# Tuning a minibinder against Imm1, change by change

Target, the immunity protein Imm1 from a Clostridiaceae bacterium (possibly one domain of it): MKKMIFDHFGGTDTCSTPEEAEKVFSCTVNGVNSFWISDGQHPVLSILVKDELAYAILFPDEGSAGIQAYADEPPEGDSTVFYINTPAEEIAICNEYVIPKPVAKQIMLEFMETQSLPDFLEWEEL

Starting design, a 66-residue minibinder: MIRKREEGEEETEEEKEELIGIIIFALFKHLRFLLRRNGGKINEEVIKQLIRIIQRFIDKIIEILQ

Backbone model:
């Protein structure tokens, strides 16, 4: 398996196995994190985590605004606040794109294997 | 399946703000990623690439505001 770099609030980790990636993905700062996952170049998978909720967006290249995952069953309400650059910097994400954290974990694992969009859910290009 | 955002659909002011927030997030992450990939060194080619990236994201923001 190719080495993948996880840049997140806790620092920078390199993961070579699904087990290592799952351990890093479980890391949070007060329930939140922001993962930037790549092999050192694009494509890059970004996942924002807040408790049991997540947001996933893939960047095929450095000029891409991103391709974000659709929620199959969105949470109630209009939007959910996540944290992006620091644990204090807020971003509001429309609940249509807010997915369960276990779904985001599955996206991460398939991305590590294929470096492409998983087919099990729908995506929207911005 | 990958869908593009539909053209001609009216967006609320709040939806525009959320979209712009995501685009700004993407911009800064891409700039940081480029700098890390070059060992933090800035040369003429890195500067040209940074400018190109910034221009693409500005164009996208203008498109949203229209």
């Amino acid at each position: 398996m190719k080495k993948m770099i996880f840049d997140h609030f806790g620092g920078t980790d390199t993961c070579s196995t699904p087990e290592e990636a799952e351990k890093v993905f479980s890391c949070t700062v007060n329930g939140v994190n922001s993962f930037w996952i790549s092999d050192g170049q694009h494509p890059v998978l970004s996942i924002l985590v807040k408790d049991e909720l997540a947001y996933a967006i893939l960047f095929p290249d450095e000029g891409s605004a991103g391709i974000q995952a659709y929620a199959d069953e969105p949470p109630e309400g209009d939007s959910t606040v996540f944290y992006i650059n620091t644990p204090a910097e807020e971003i509001a994400i429309c609940n249509e794109y807010v997915i369960p954290k276990p779904v985001a974990k599955q996206i991460m694992l398939e991305f590590m294997e294929t470096q492409s969009l998983p087919d099990f859910l729908e995506w929207e290009e911005l | 399946m990958i869908r593009k955002r539909e053209e001609g659909e009216e967006e609320t002011e709040e939806e525009k703000e959320e979209l712009i927030g995501i685009i700004i997030f993407a911009l800064f992450k891409h700039l940081r990623f480029l700098l890390r990939r070059n060992g933090g060194k800035i040369n003429e080619e890195v500067i040209k690439q940074l400018i190109r990236i910034i221009q693409r994201f500005i164009d996208k923001i203008i498109e949203i505001l229209q």

The site on Imm1 consisted of strands and their neighbouring loops. The target offered hydrophobic side chains there, including W36, F59, I84, I91 and I93, beside a loop running from D61 to A65. The binder laid its first helix across the hydrophobic surface and its second along that loop, while its short N-terminal strand paired with the target's W123 and E125 through backbone hydrogen bonds.

All structures and binding effects here were computed rather than measured, so they may be mistaken. Each variant was made from, and compared with, the best design so far, called the template.

## F33A

F33A was predicted to bind more weakly. In the binder's first helix, F33 had rested against the target's W36, G40, Q41, H42 and V44, and alanine reached only W36. Contacts shifted elsewhere too, with some gained and some lost, but the simplest explanation was that a methyl group could not cover the surface an aromatic ring had covered. The starting design remained the template.

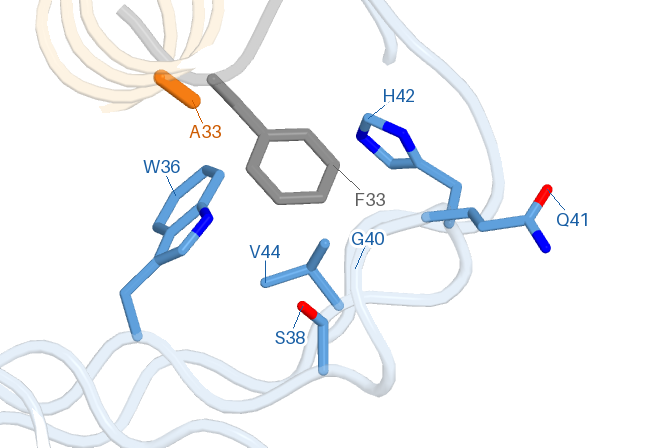
F33A near the target's W36, H42 and V44, with the old side chain in gray, the new one in orange and target residues in blue. Only one of the repeated predictions is pictured each time, with dashes for its possible hydrogen bonds; some don't hold up in repeat predictions, and the text doesn't count them.

## E18Y

Predicted binding was about the same with E18Y. Earlier in the first helix, glutamate had touched the target's A92. Tyrosine instead lay against the target's I93 and C94 and hydrogen-bonded to the C94 backbone. Meanwhile the binder's I22 traded the target's I93 for L126, so the larger residue may have rearranged the packing more than it improved it. The change was not kept.

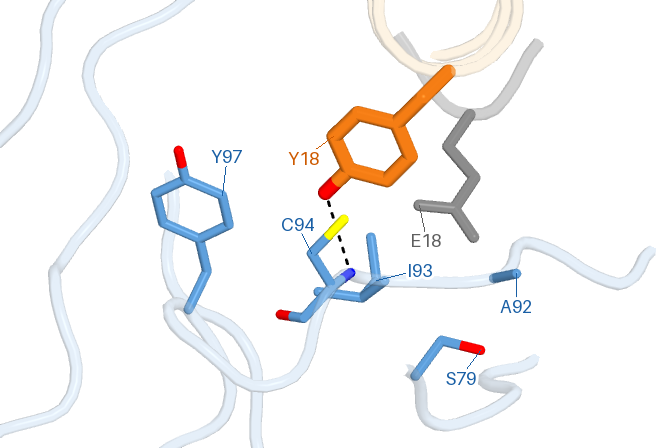
E18Y beside the target's A92, I93 and C94.

## F33P

The calculation strongly disfavored F33P, and no reliable bound arrangement emerged. Proline removed the ring that had spanned the target's W36, H42 and V44. It also lacks the backbone NH needed for helical hydrogen bonding, so distortion of the first helix could explain why it fared worse than alanine.

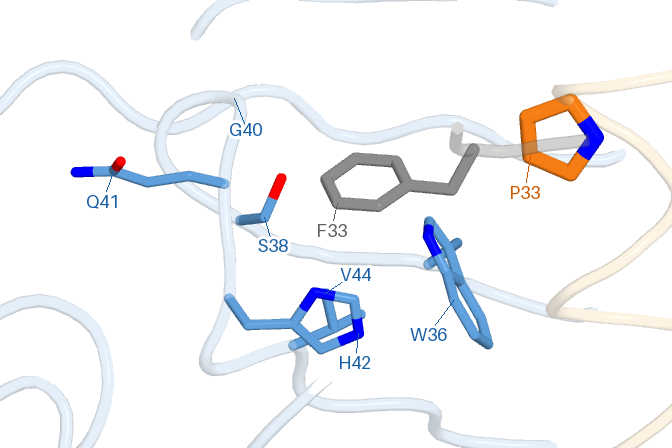
F33P with the target's W36, Q41, H42 and V44.

## I53R

With I53R, the modelled interface deteriorated sharply. I53, in the binder's second helix, had leaned against the target's E62. An arginine near a glutamate might suggest a salt bridge, but the binder could no longer be placed with confidence. Isoleucine may have supplied a compact, nonpolar contact that a long, charged side chain could not reproduce.

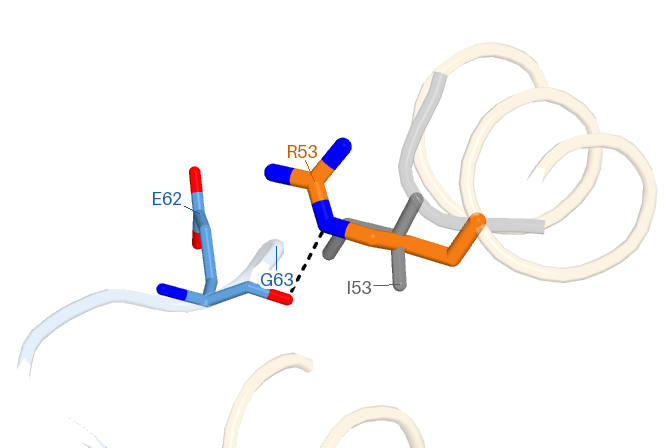
I53R next to the target's E62 and G63.

## A26R

A26R was expected to reduce affinity greatly. The binder's A26 had sat against the target's F59, midway along the contact face of the first helix. The variant gave no dependable complex to inspect, but arginine was probably too large and too polar for a spot where a methyl group met an aromatic ring.

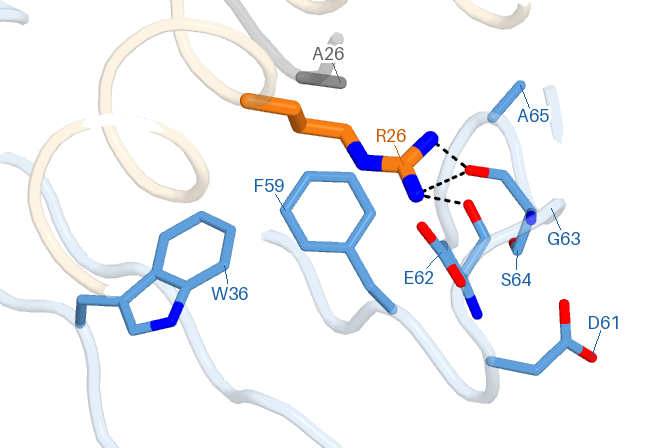
A26R with the target's F59 and the loop from D61 to A65.

## I22N

Predicted binding was far weaker for I22N, and the binder's position became uncertain. One helical turn before A26, the binder's I22 had made a hydrophobic contact with the target's I93. Asparagine is not very different in size, but its amide needs hydrogen-bond partners, which that greasy side chain could not provide. This mismatch was a likely cause.

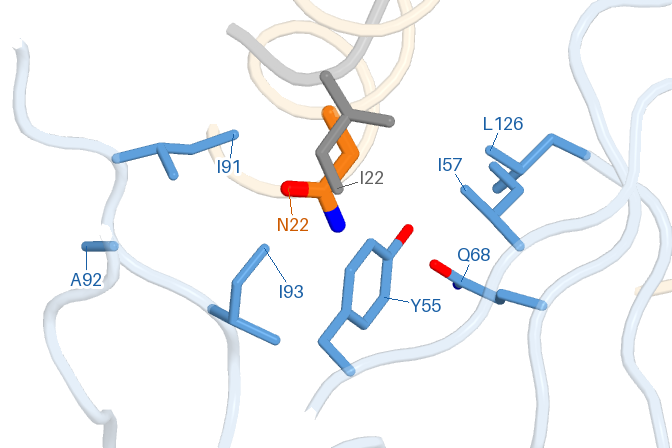
I22N among the target's I57, I91, I93 and L126.

## I53K

I53K was predicted to bind much more weakly, again without a trustworthy bound structure. Lysine, like arginine, replaced the branched hydrocarbon beside the target's E62 with a flexible, positive side chain. Together the two variants suggested that nonpolar packing mattered more at this position than complementing the nearby charge.

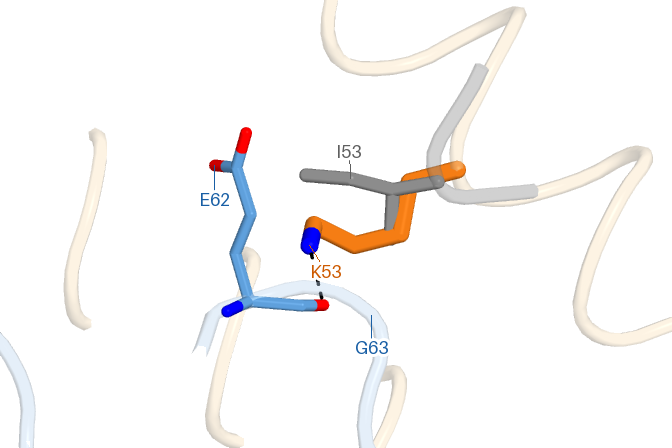
I53K alongside the target's E62 and G63.

## H30W

The modelled interface deteriorated badly with H30W, leaving no credible placement of the binder. In the first helix, H30 had touched the target's F59 and E62 and hydrogen-bonded to the backbone of D61. Tryptophan is aromatic too, but its bulkier ring system probably could not match that combination of fit and polar geometry.

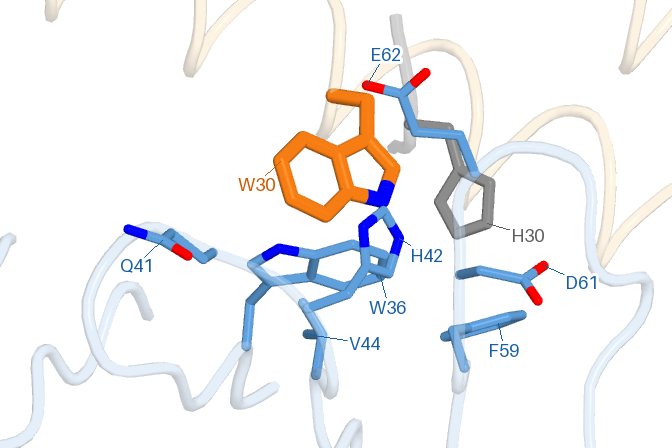
H30W near the target's F59, D61 and E62.

## H30L and F33I

The pair H30L and F33I was heavily disfavored by the calculation. Leucine could not make histidine's side-chain hydrogen bond to the target's D61 backbone, and isoleucine lacked the flat ring that had covered the target's W36 and its neighbours. No convincing complex resulted, and the effect could not be assigned to either change alone. The template was still the starting design.

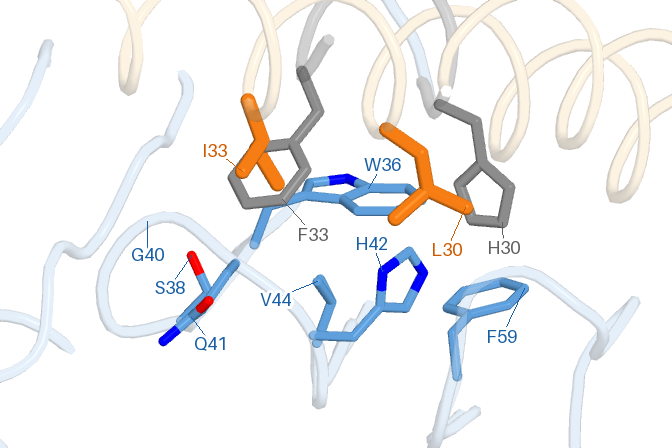
H30L and F33I with the target's W36, H42, V44 and F59.

## F25W

F25W was predicted to bind much more tightly. In the binder's first helix, phenylalanine had contacted the target's I84 and I91. Tryptophan kept both and extended to the target's L48 and I57. The larger ring apparently filled a hydrophobic hollow that phenylalanine had only partly occupied, burying more nonpolar surface. This variant became the template.

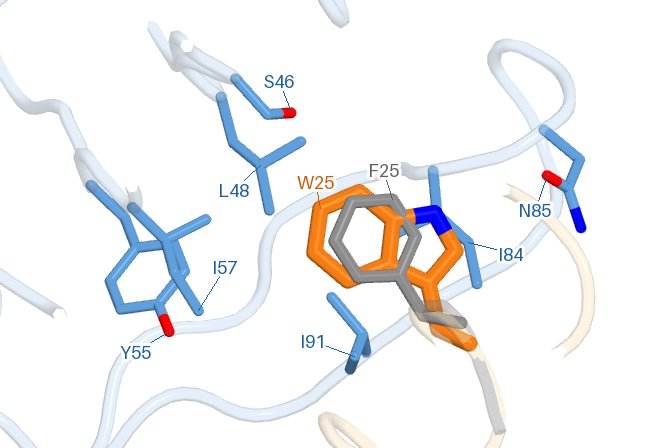
F25W among the target's L48, I57, I84 and I91.

## F57L

F57L was expected to enhance affinity. In the binder's second helix, F57 had lain along the target's G63, S64 and A65, whereas leucine touched only G63 and A65. The gains appeared elsewhere: the binder's H30 now met the target's G63 and hydrogen-bonded to its backbone, and the binder's R37 formed a salt bridge with the target's E62. The smaller side chain may have let the loop settle more comfortably against both helices. F57L joined F25W in the template.

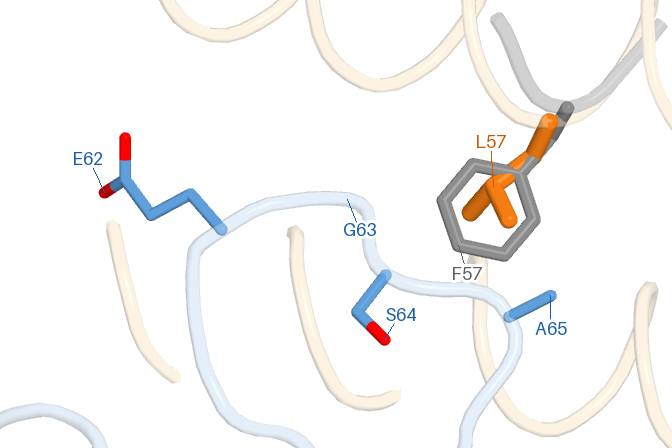
F57L against the target's G63, S64 and A65.

## E18S

E18S left predicted binding essentially unchanged. In the current template, the binder's E18 hydrogen-bonded to the target's S79 and touched A92. Serine replaced these contacts with a hydrogen bond to the A92 backbone. The binder's E15 also reached the target's C94, but came close to the similarly charged E96. Gains and losses seemed to cancel, and glutamate stayed.

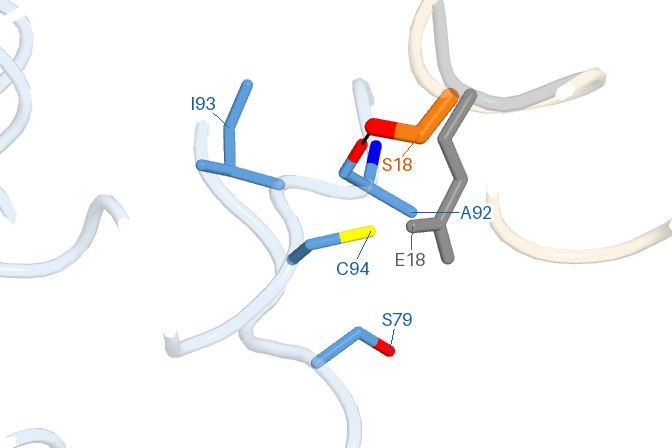
E18S beside the target's S79 and A92.

## A26S

Predicted binding became much weaker with A26S. Serine still touched the target's F59, as alanine had, and a distant hydrogen bond between the binder's R5 and the target's Y97 was lost. The contacts hardly explained so large an effect. Possibly the hydroxyl was costly to bury against an aromatic ring, which, along with the arginine result, would point to a small, nonpolar position. Alanine was retained.

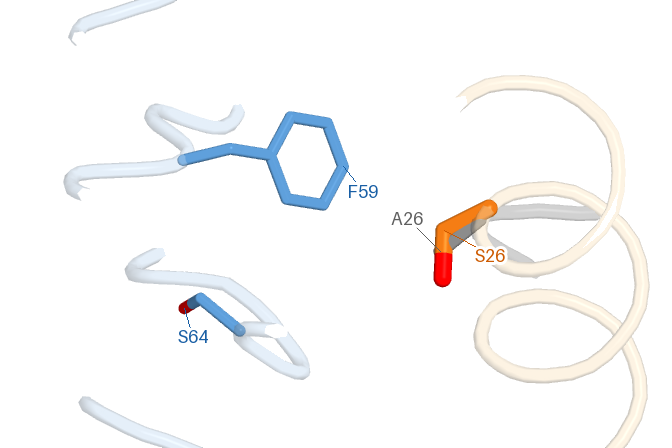
A26S with the target's F59 and S64.

## R56N

The calculation disfavored R56N. From the binder's second helix, R56 had formed a salt bridge with the target's D61, hydrogen-bonded to the backbone of E62 and G63, and rested against G63 and S64. Asparagine merely grazed G63, and the binder's H30 also lost its hydrogen bond to that residue's backbone. Holding this loop appeared to require arginine's reach and charge, so the template kept it.

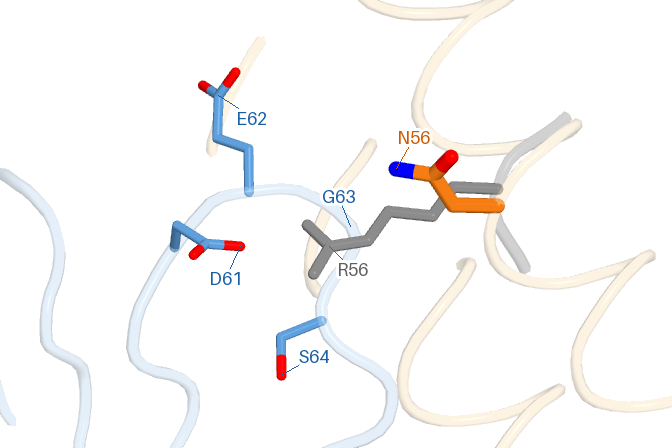
R56N along the target's D61, E62, G63 and S64.

## R36K

R36K made no appreciable difference to predicted binding. Near the end of the binder's first helix, both arginine and lysine formed a salt bridge with the target's D7. A positive charge on a long side chain seemed sufficient here, and the template stayed as it was.

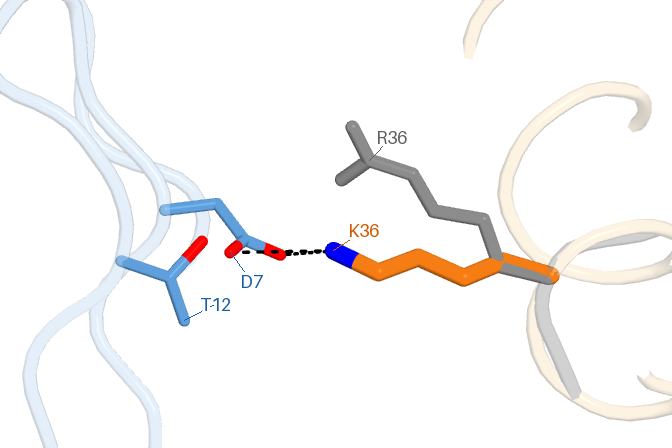
R36K near the target's D7 and T12.

## E18I and Q49R

The modelled interface improved with E18I and Q49R together. At binder position 18, isoleucine gave up glutamate's hydrogen bond to the target's S79 but spread its contact from A92 to I93 and C94. In the second helix, Q49 had only brushed the target's E62 in this template, and arginine formed a salt bridge with it. Either the added nonpolar contact or the charge pair could have helped, since neither change was tried alone. Both were kept.

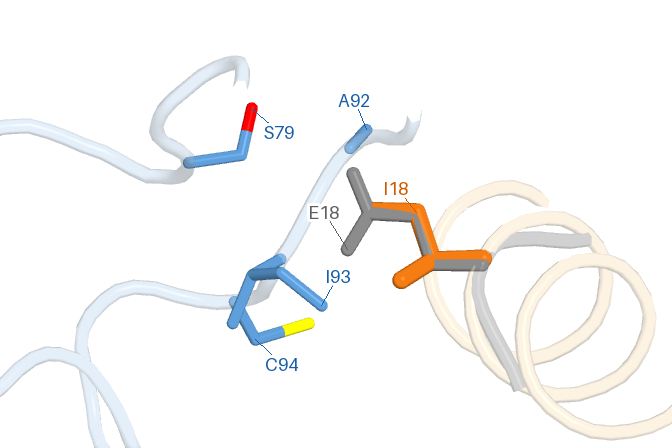
E18I beside the target's A92, I93 and C94.

## The resulting design

That variant was the best overall, carrying E18I, F25W, Q49R and F57L. It was predicted to bind far more tightly than the starting design, with a confidently modelled interface.

Final sequence: MIRKREEGEEETEEEKEILIGIIIWALFKHLRFLLRRNGGKINEEVIKRLIRIIQRLIDKIIEILQ

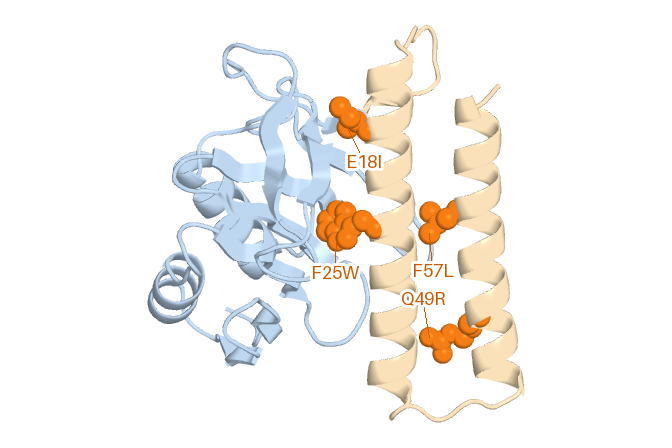
The final complex, with the target in pale blue, the binder in pale orange and the side chains that differ from the start as orange spheres.

## What Imm1 wants from a binder

The predictions favored a first helix whose side chains matched the target's hydrophobic surface closely. That meant tryptophan at binder position 25 for the target's L48, I57, I84 and I91, isoleucine at 22 against I93, alanine at 26 against F59, and phenylalanine at 33 across the patch around W36. Histidine at 30 suited the boundary between the target's F59 and the loop backbone. Binder position 18 tolerated varied side chains, with isoleucine favored in combination with R49.

Along the target's D61 to A65 loop, the calculation preferred isoleucine at binder position 53, leucine over phenylalanine at 57, and arginine at 56 to pair with D61. The binder's R37 and R49 complemented the target's E62, and either arginine or lysine at binder position 36 served the target's D7. The N-terminal strand pairing was present in both the starting and final models, though no variant tested its importance.

The changes to avoid, according to the predictions, were polar residues at binder positions 22 and 26, positive charges at 53, tryptophan at 30, alanine or proline at 33, and a short, neutral residue at 56.